The target is a DUF861 domain-containing protein from an Alphaproteobacteria bacterium. The site lies mostly on its β-strands and the loops around them, and the binder is a nanobody, numbered here sequentially along the chain. Every structure and every change in binding came from a model assessing predicted interfaces, with nothing measured.

Target sequence: MKVIPFPTNPLADATWEEVEKERLVSGAPKRAWKSLYSSKSDEFHTGIYECTPGSWHVTYNEDEFCTLIEGRLKMTSEQGDTQEFQAPASFVIPSGYKGTWEALTKLRKFFVIYEKTKS

Starting nanobody: QVQLVESGGGLVQAGGSLRLSCAASGATFSLYKFTWFRQAPGKEREFVAAVNYADGSTTYLPSVKGRFTISRDNAKNTVYLQMSSLKPEDTAVYYCGGRSFNGDGRGSKKDYWGQGTQVTVSS

Predicted complex (target, then binder):
């Protein structure tokens, strides 16, 4: 069994997708990502993600650890709490979070997602 | 939006082989984990096999391991299920599903399903 390294430039050949219209708040943001590892149980997922400026609605049913390596992010919860993150920054988006993801600049992050499946 | 179309089902004798195909369109195929499920009449949908996005690793229902092989061809945007040593209990409608994980909130977790393809294994 080997340790799985993340590539230096894992999104070089990625296709960028528009955010779904029903989630869009403002701008014309696009995103690209690559899942770099998923556990056999399908409960642990890691990868890299980029998006362009804009904002959209998010709902998290999973815990997500983020390492923001480029850019500036503003998150506003449905309760109105606003938090800003400037790279380099690390934070957790806990399961149950609902709100708005606003990319103030192009963003690049590593993510780790934990989502318990019913077994 | 991702669209999945299964094909390759049919009637086959016990011990025979079939190859199912799942053609994907409407999104970047390499970003998705793909799964085959099956549903026999009067039973709940059952996981059969999955192929992970990043490392191509595979997972199988124990009763099909060694007989079925899942694979993906990113150049053709197609997922395959090679079935061999087929048994009557493998008779079911087989569905292809796709799922993407990107840390983009709830919208990235929608599962996509095809219409299904019938496999019938006669004794």

The starting design, our first baseline, placed CDR1 against target Thr15, Trp33 and Lys34, while CDR3 reached from Arg23 and Arg31 across to Asp42 and Glu115. Each mutant was built on the baseline, the best design up to that point, and compared with it.

Our model estimated that Arg106Thr, in CDR3, left binding about the same. The arginine had only grazed target Arg23 and Thr59. Threonine packed and hydrogen-bonded against Arg23, and its backbone paired with that of Thr59. These added contacts brought no clear benefit, and the baseline stood.

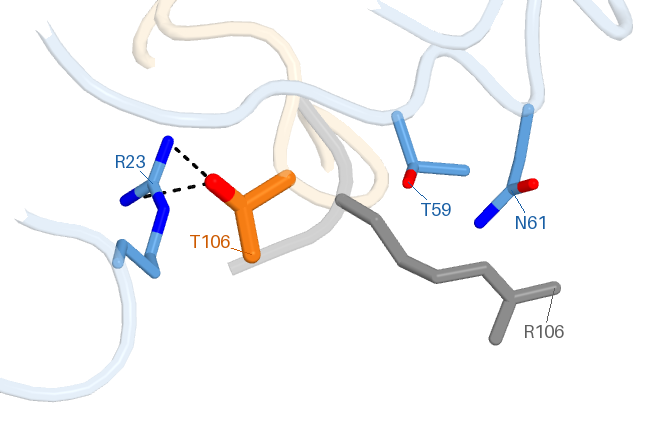
Arg106Thr near target Arg23, Thr59 and Asn61, with the old side chain in gray, the new one in orange and target residues in blue. Throughout, dashed lines are the polar contacts of just the one model drawn; the text goes by what most predictions agree on, which may be fewer bonds.

Modeling suggested that, with Gly103Phe, the binder gained affinity. This CDR3 glycine had offered only backbone hydrogen bonds, to target Tyr60 and Lys109. In a shifted pose, the phenylalanine instead packed against target Trp33, Phe111 and Ile113, and binder Tyr53 picked up target Asp42 and His45. Covering that hydrophobic patch with a ring probably explained the gain. This mutant became the baseline.

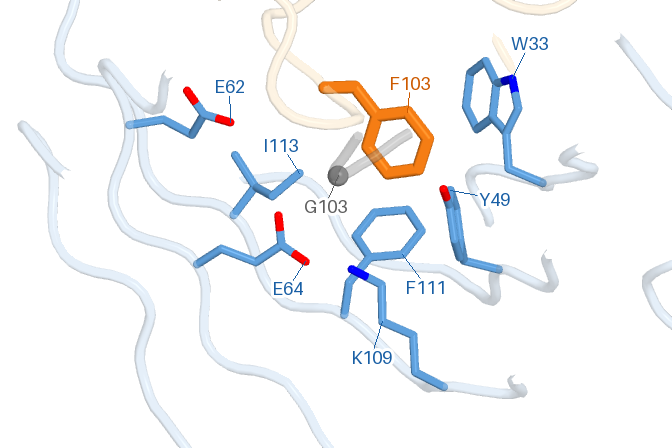
Gly103Phe among target Trp33, Tyr49, Phe111 and Ile113.

With Asn102Arg next door, the binder was predicted to grip more loosely than the baseline. The asparagine had packed and hydrogen-bonded against target Glu62 and Glu115. Arginine might seem a natural partner for those acids, but the model could not place this mutant reliably, so no contacts explained the loss. Asn102 stayed.

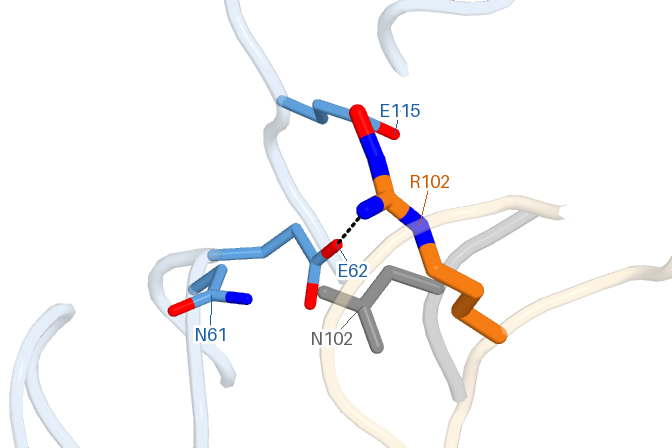
Asn102Arg with target Asn61, Glu62 and Glu115.

Phe29Asn, in CDR1, boosted binding greatly by our model's estimate. The phenylalanine had made no consistent contact. Asparagine packed on target Ala14 and hydrogen-bonded to the backbone of Thr15 and Trp33, a job well suited to a small amide. The pose shifted, bringing binder Gln1, Gly26 and Ala27 onto target Thr15 and Glu17, while binder Leu31 and Tyr53 gave up some contacts. The asparagine seemed to anchor this edge of the interface, and it joined Phe103 in the baseline.

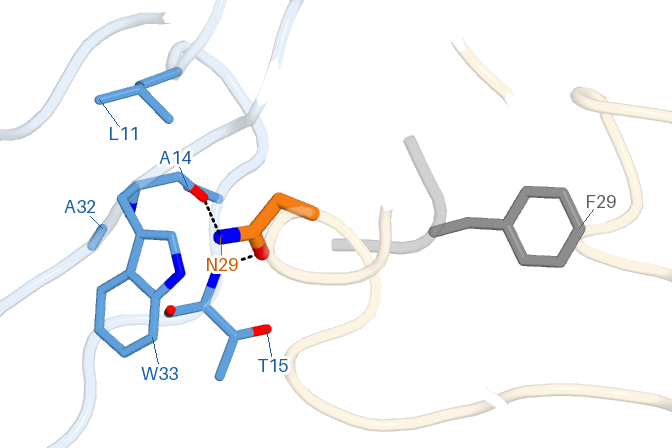
Phe29Asn near target Ala14, Thr15 and Trp33, with the old binder laid onto the new pose.

Modeling suggested that the binder retained its affinity upon Asp104Tyr, in CDR3. The aspartate had formed salt bridges with target Arg23 and Arg31, hydrogen-bonded to Trp56 and packed on Val58 and Tyr60, while its backbone bonded to Arg23 and Thr59. Tyrosine kept the backbone bond to Arg23 and packed on Arg31, and binder Gly105 gained a backbone bond to target Asn61. The salt bridges thus appeared replaceable, but the baseline was unchanged.

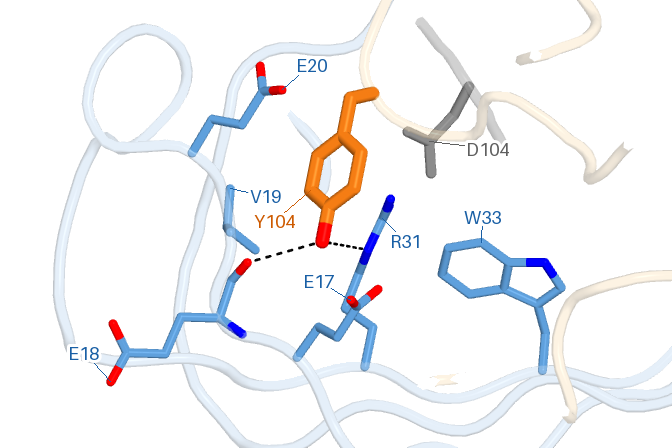
Asp104Tyr near target Glu20, Arg31 and Trp33, with the old binder laid onto the new pose.

Once Tyr32Glu was made, the modeled grip was far looser. This CDR1 tyrosine had packed against target Ser35, Ser38, Asp42 and His45 and hydrogen-bonded to Asp42. Glutamate merely brushed Ser38 and His45, the pose moved, and binder Gln1, Gly26 and Ala27 lost their hold on target Thr15 and Glu17. Losing the ring's packing was a likely cause, perhaps compounded by placing an acid near Asp42. Tyr32 stayed.

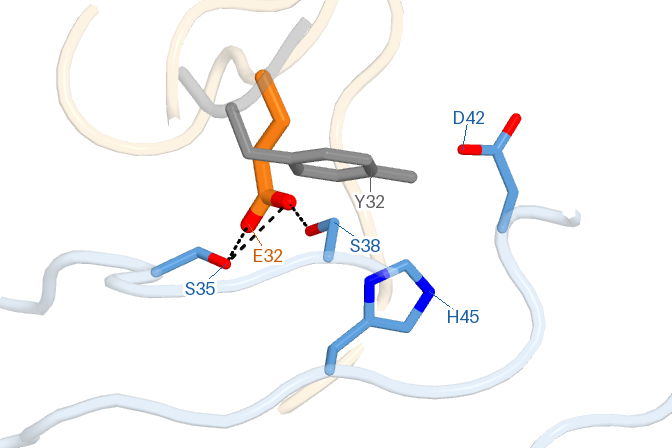
Tyr32Glu with target Ser35, Ser38, Asp42 and His45.

Our model estimated that Asn29Ser diminished binding. Serine still packed on target Ala14 and bonded to the backbone of Thr15, but the bond to the Trp33 backbone was gone. The shorter hydroxyl side chain apparently could not bridge both stretches of the target as the amide did, so Asn29 remained.

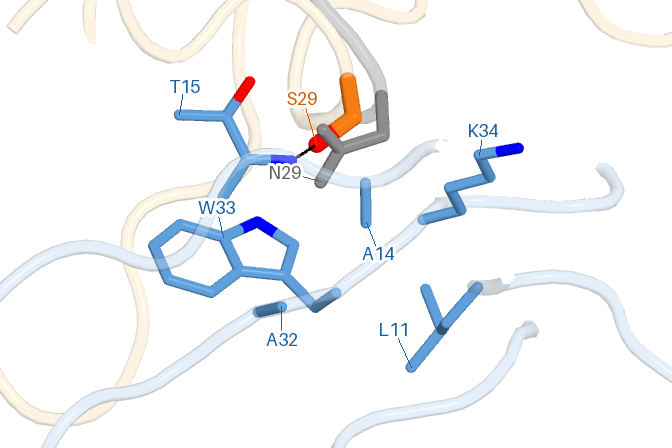
Asn29Ser with target Ala14, Thr15 and Trp33.

With Phe101Tyr, in CDR3, modeling suggested that affinity held steady. The ring packed on target His45 and Ile113 as before, and the tyrosine added packing and a hydrogen bond to Glu62, plus a backbone bond to Trp33. Either aromatic seemed to serve, and the baseline kept phenylalanine.

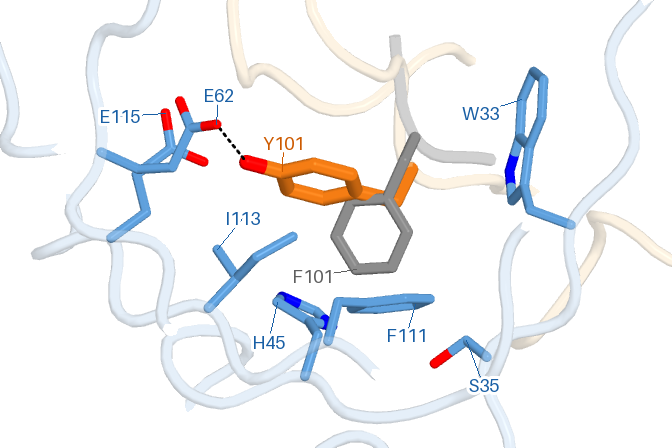
Phe101Tyr among target Trp33, His45, Glu62 and Ile113.

Tyr32Gln was expected to loosen the binder's grip considerably. Glutamine only skimmed target Ser38, Asp42 and His45, where the ring had packed. Again the pose shifted and binder Gln1, Gly26 and Ala27 lost their contacts, a loss that new hydrogen bonds from CDR3 did not offset. Since glutamine is neutral, charge alone was unlikely to explain the glutamate result. The replacement was dropped.

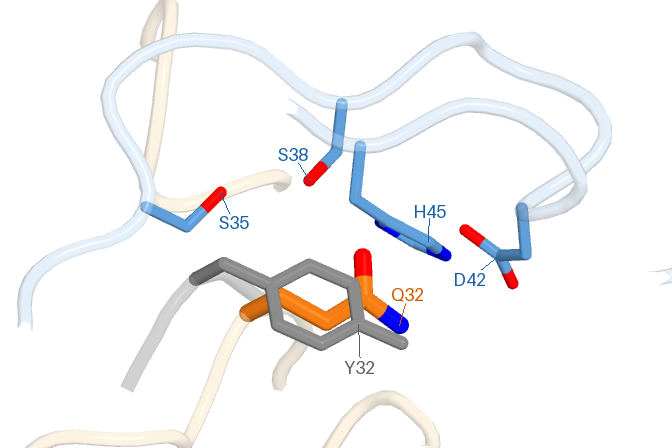
Tyr32Gln with target Ser35, Ser38, Asp42 and His45.

By our model's estimate, Tyr32Phe made little difference to binding. Phenylalanine preserved the packing on target Ser38, Asp42 and His45, though not the Ser35 contact or the hydrogen bond to Asp42, which now formed a salt bridge with binder Lys33. The ring appeared to matter more than its hydroxyl. The baseline kept tyrosine.

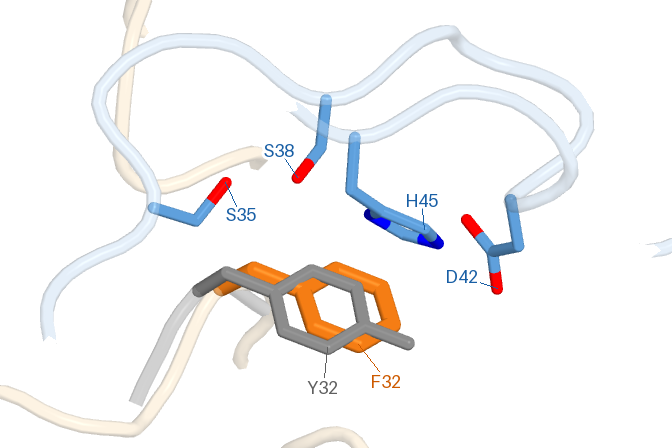
Tyr32Phe with target Ser35, Ser38, Asp42 and His45.

Modeling suggested that the binder lost affinity upon Asp104Gln. Glutamine kept the backbone bond to target Arg23, but traded the salt bridges and Thr59 pairing for contacts with Arg31, Tyr49, Tyr60 and Glu62. The pose shifted, and binder Gln1, Gly26 and Ala27 came away from target Thr15 and Glu17. The local bonds may have come at the expense of the wider fit, and the mutant was set aside.

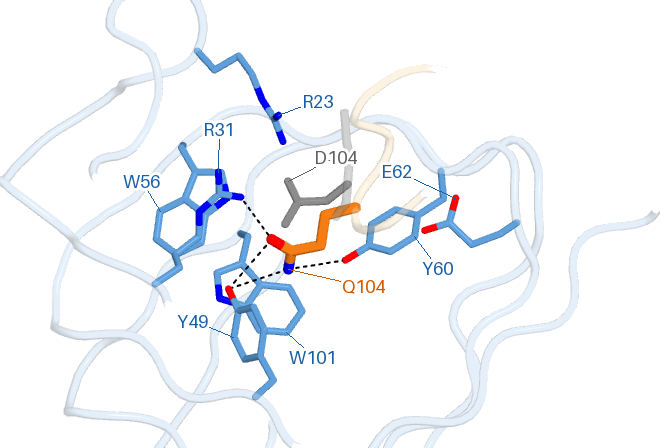
Asp104Gln among target Arg23, Arg31, Tyr49, Tyr60 and Glu62.

Once Tyr32Leu was made, the binder was predicted to hold on much more weakly. Of the tyrosine's target partners, leucine packed only on His45. The salt bridge from binder Lys33 to target Asp42 appeared here too, without rescuing it. Hydrophobicity alone seemed insufficient where a broad, flat ring had lain, and Tyr32 stayed.

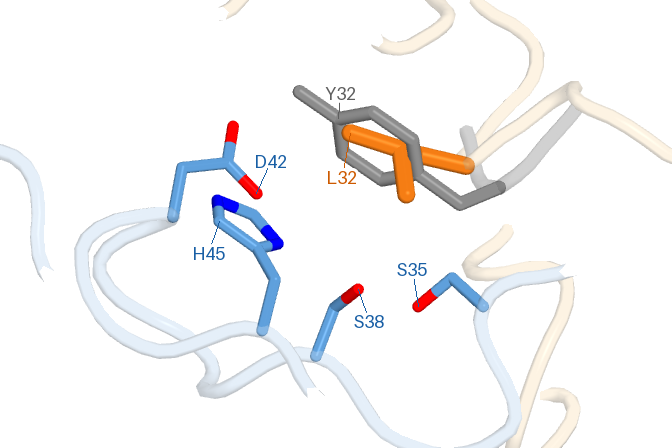
Tyr32Leu with target Ser35, Ser38, Asp42 and His45.

Our model estimated that Asp104Leu diminished binding sharply. Leucine packed only on target Tyr49, losing all the aspartate's polar contacts, including the backbone bond to Arg23 that tyrosine and glutamine had kept. Binder Gln1, Gly26 and Ala27 lost their contacts as well. The branched, nonpolar side chain probably kept the loop from seating properly, and it was not adopted.

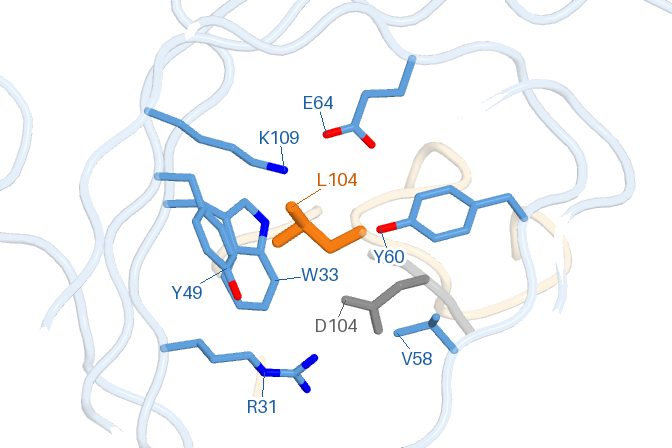
Asp104Leu among target Arg31, Tyr49, Val58 and Tyr60.

Upon Asp104Gly, modeling suggested that the binder gained affinity. Glycine gave up the salt bridges and side-chain packing but kept the backbone bonds to target Arg23 and Thr59. Elsewhere in CDR3, Phe103 gained packing on target Glu64, Ser108 on Glu62 and Lys109 on His45. Taken together, the variants suggested that position 104 mattered chiefly for how it let the backbone and its neighbors settle, and flexible glycine may have eased that fit. Gly104 entered the baseline alongside Asn29 and Phe103.

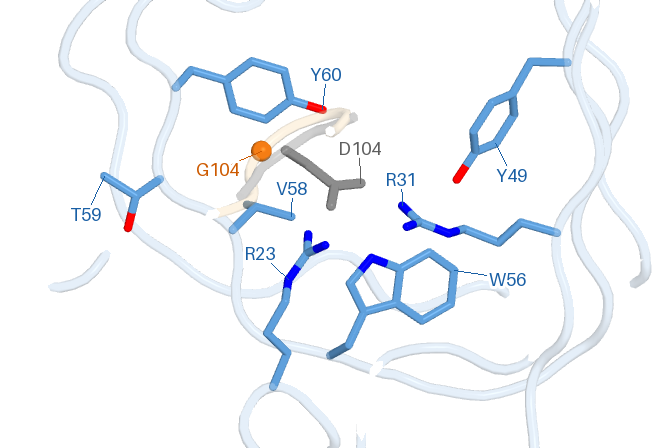
Asp104Gly near target Arg23, Arg31, Thr59 and Tyr60.

With Lys109Arg, in CDR3, the predicted grip was far looser than the baseline's. The lysine had formed salt bridges with target Asp42 and Glu115, bonded to the Asp42 backbone and packed on His45. Arginine kept that backbone bond and the Glu115 bridge but lost the Asp42 bridge and His45 packing, and the pose shifted enough to rearrange CDR1's contacts. Its bulkier head evidently fitted less well despite the same charge, so lysine stayed.

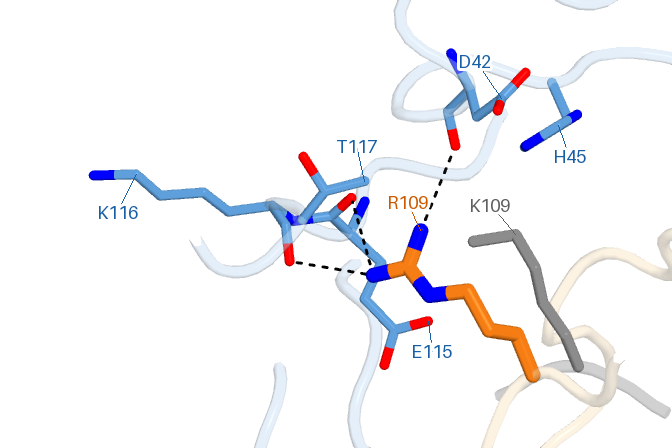
Lys109Arg with target Asp42, His45 and Glu115.

Our model estimated that Ser30Thr, in CDR1, did not appreciably change binding. Both residues packed on target Trp33 and bonded to it through their backbone. The extra methyl group found no new partner, and the baseline kept serine.

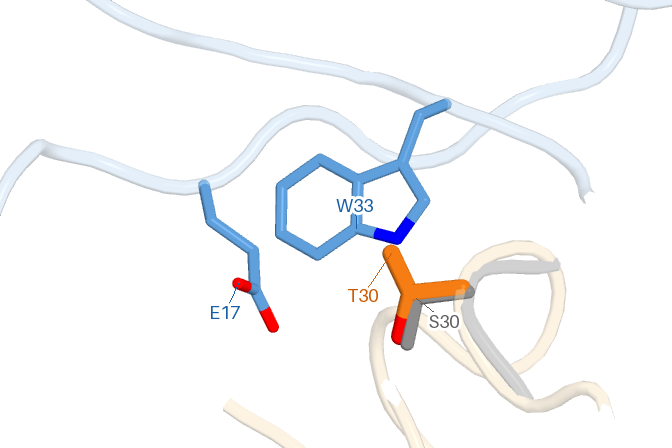
Ser30Thr with target Glu17 and Trp33.

Modeling suggested that Lys33Arg, also in CDR1, cost the binder affinity. The lysine had been at the fringe of target Asp42, whereas arginine formed a salt bridge with it. The contacts did not explain the loss, although Asp42 was already paired with binder Arg99 and Lys109 and may have had little use for another cation. Lys33 was retained.

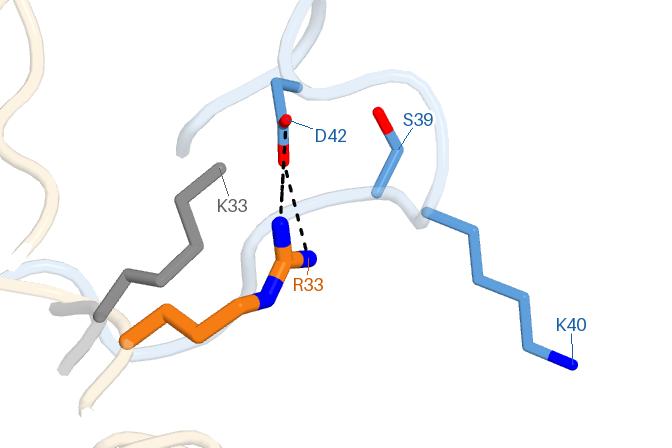
Lys33Arg with target Ser39, Lys40 and Asp42.

Once Ser108Glu was made in CDR3, the binder was expected to grip far more loosely. The serine had packed on target Glu62 and hydrogen-bonded to Glu115. Glutamate made no lasting contact, most likely because those acids repelled it. The pose shifted, binder Gln1 and Ala27 lost their contacts, and the baseline stood.

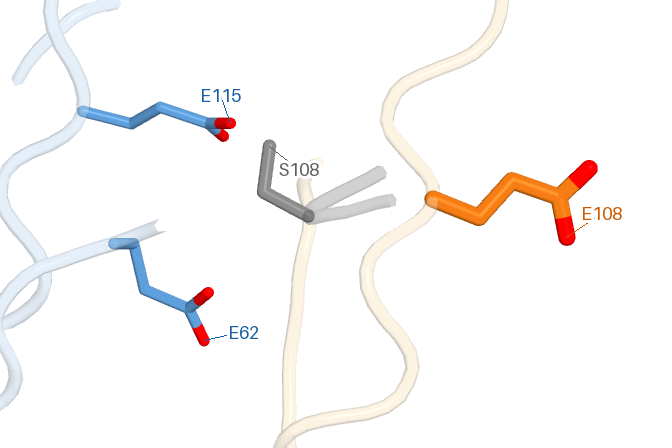
Ser108Glu with target Glu62 and Glu115.

The best design overall carried Phe29Asn/Gly103Phe/Asp104Gly. It was predicted to bind far better than the starting nanobody, and its interface was modeled with confidence.

Final nanobody: QVQLVESGGGLVQAGGSLRLSCAASGATNSLYKFTWFRQAPGKEREFVAAVNYADGSTTYLPSVKGRFTISRDNAKNTVYLQMSSLKPEDTAVYYCGGRSFNFGGRGSKKDYWGQGTQVTVSS

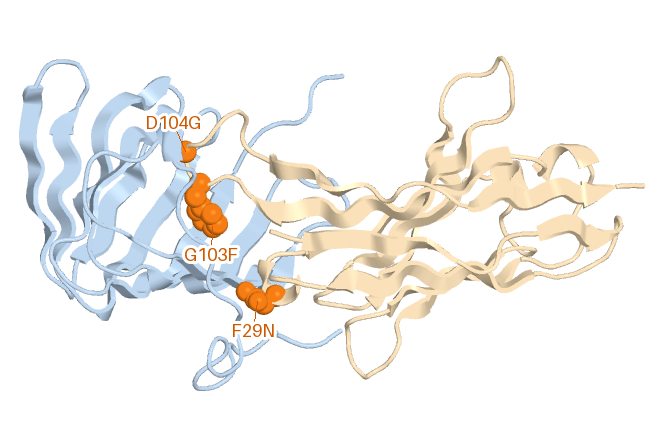
The final complex, with the target in pale blue, the binder in pale orange and the side chains that differ from the start as orange spheres.

For this target, the predictions favored aromatic rings at the center of the interface and small or polar residues around them. Binder Phe103 covered target Trp33, Phe111 and Ile113, while position 101 took phenylalanine or tyrosine against His45 and Ile113. Position 32 likewise called for one of those rings over target Ser38, Asp42 and His45. At the edges, the model preferred asparagine at 29 to bridge the target backbone at Thr15 and Trp33, and glycine at 104, with its backbone bonded to target Arg23 and Thr59. The acidic patch of target Asp42, Glu62 and Glu115 was best met by lysine at 109 and serine at 108, with binder Arg99, never varied, also pairing with Asp42.

The predictions argued against glutamate, glutamine or leucine at 32, leucine or glutamine at 104, shortening Asn29 to serine, and an acid at 108. They also disfavored arginine at 33, 102 and 109, so a nearby target acid was not reason enough to introduce one.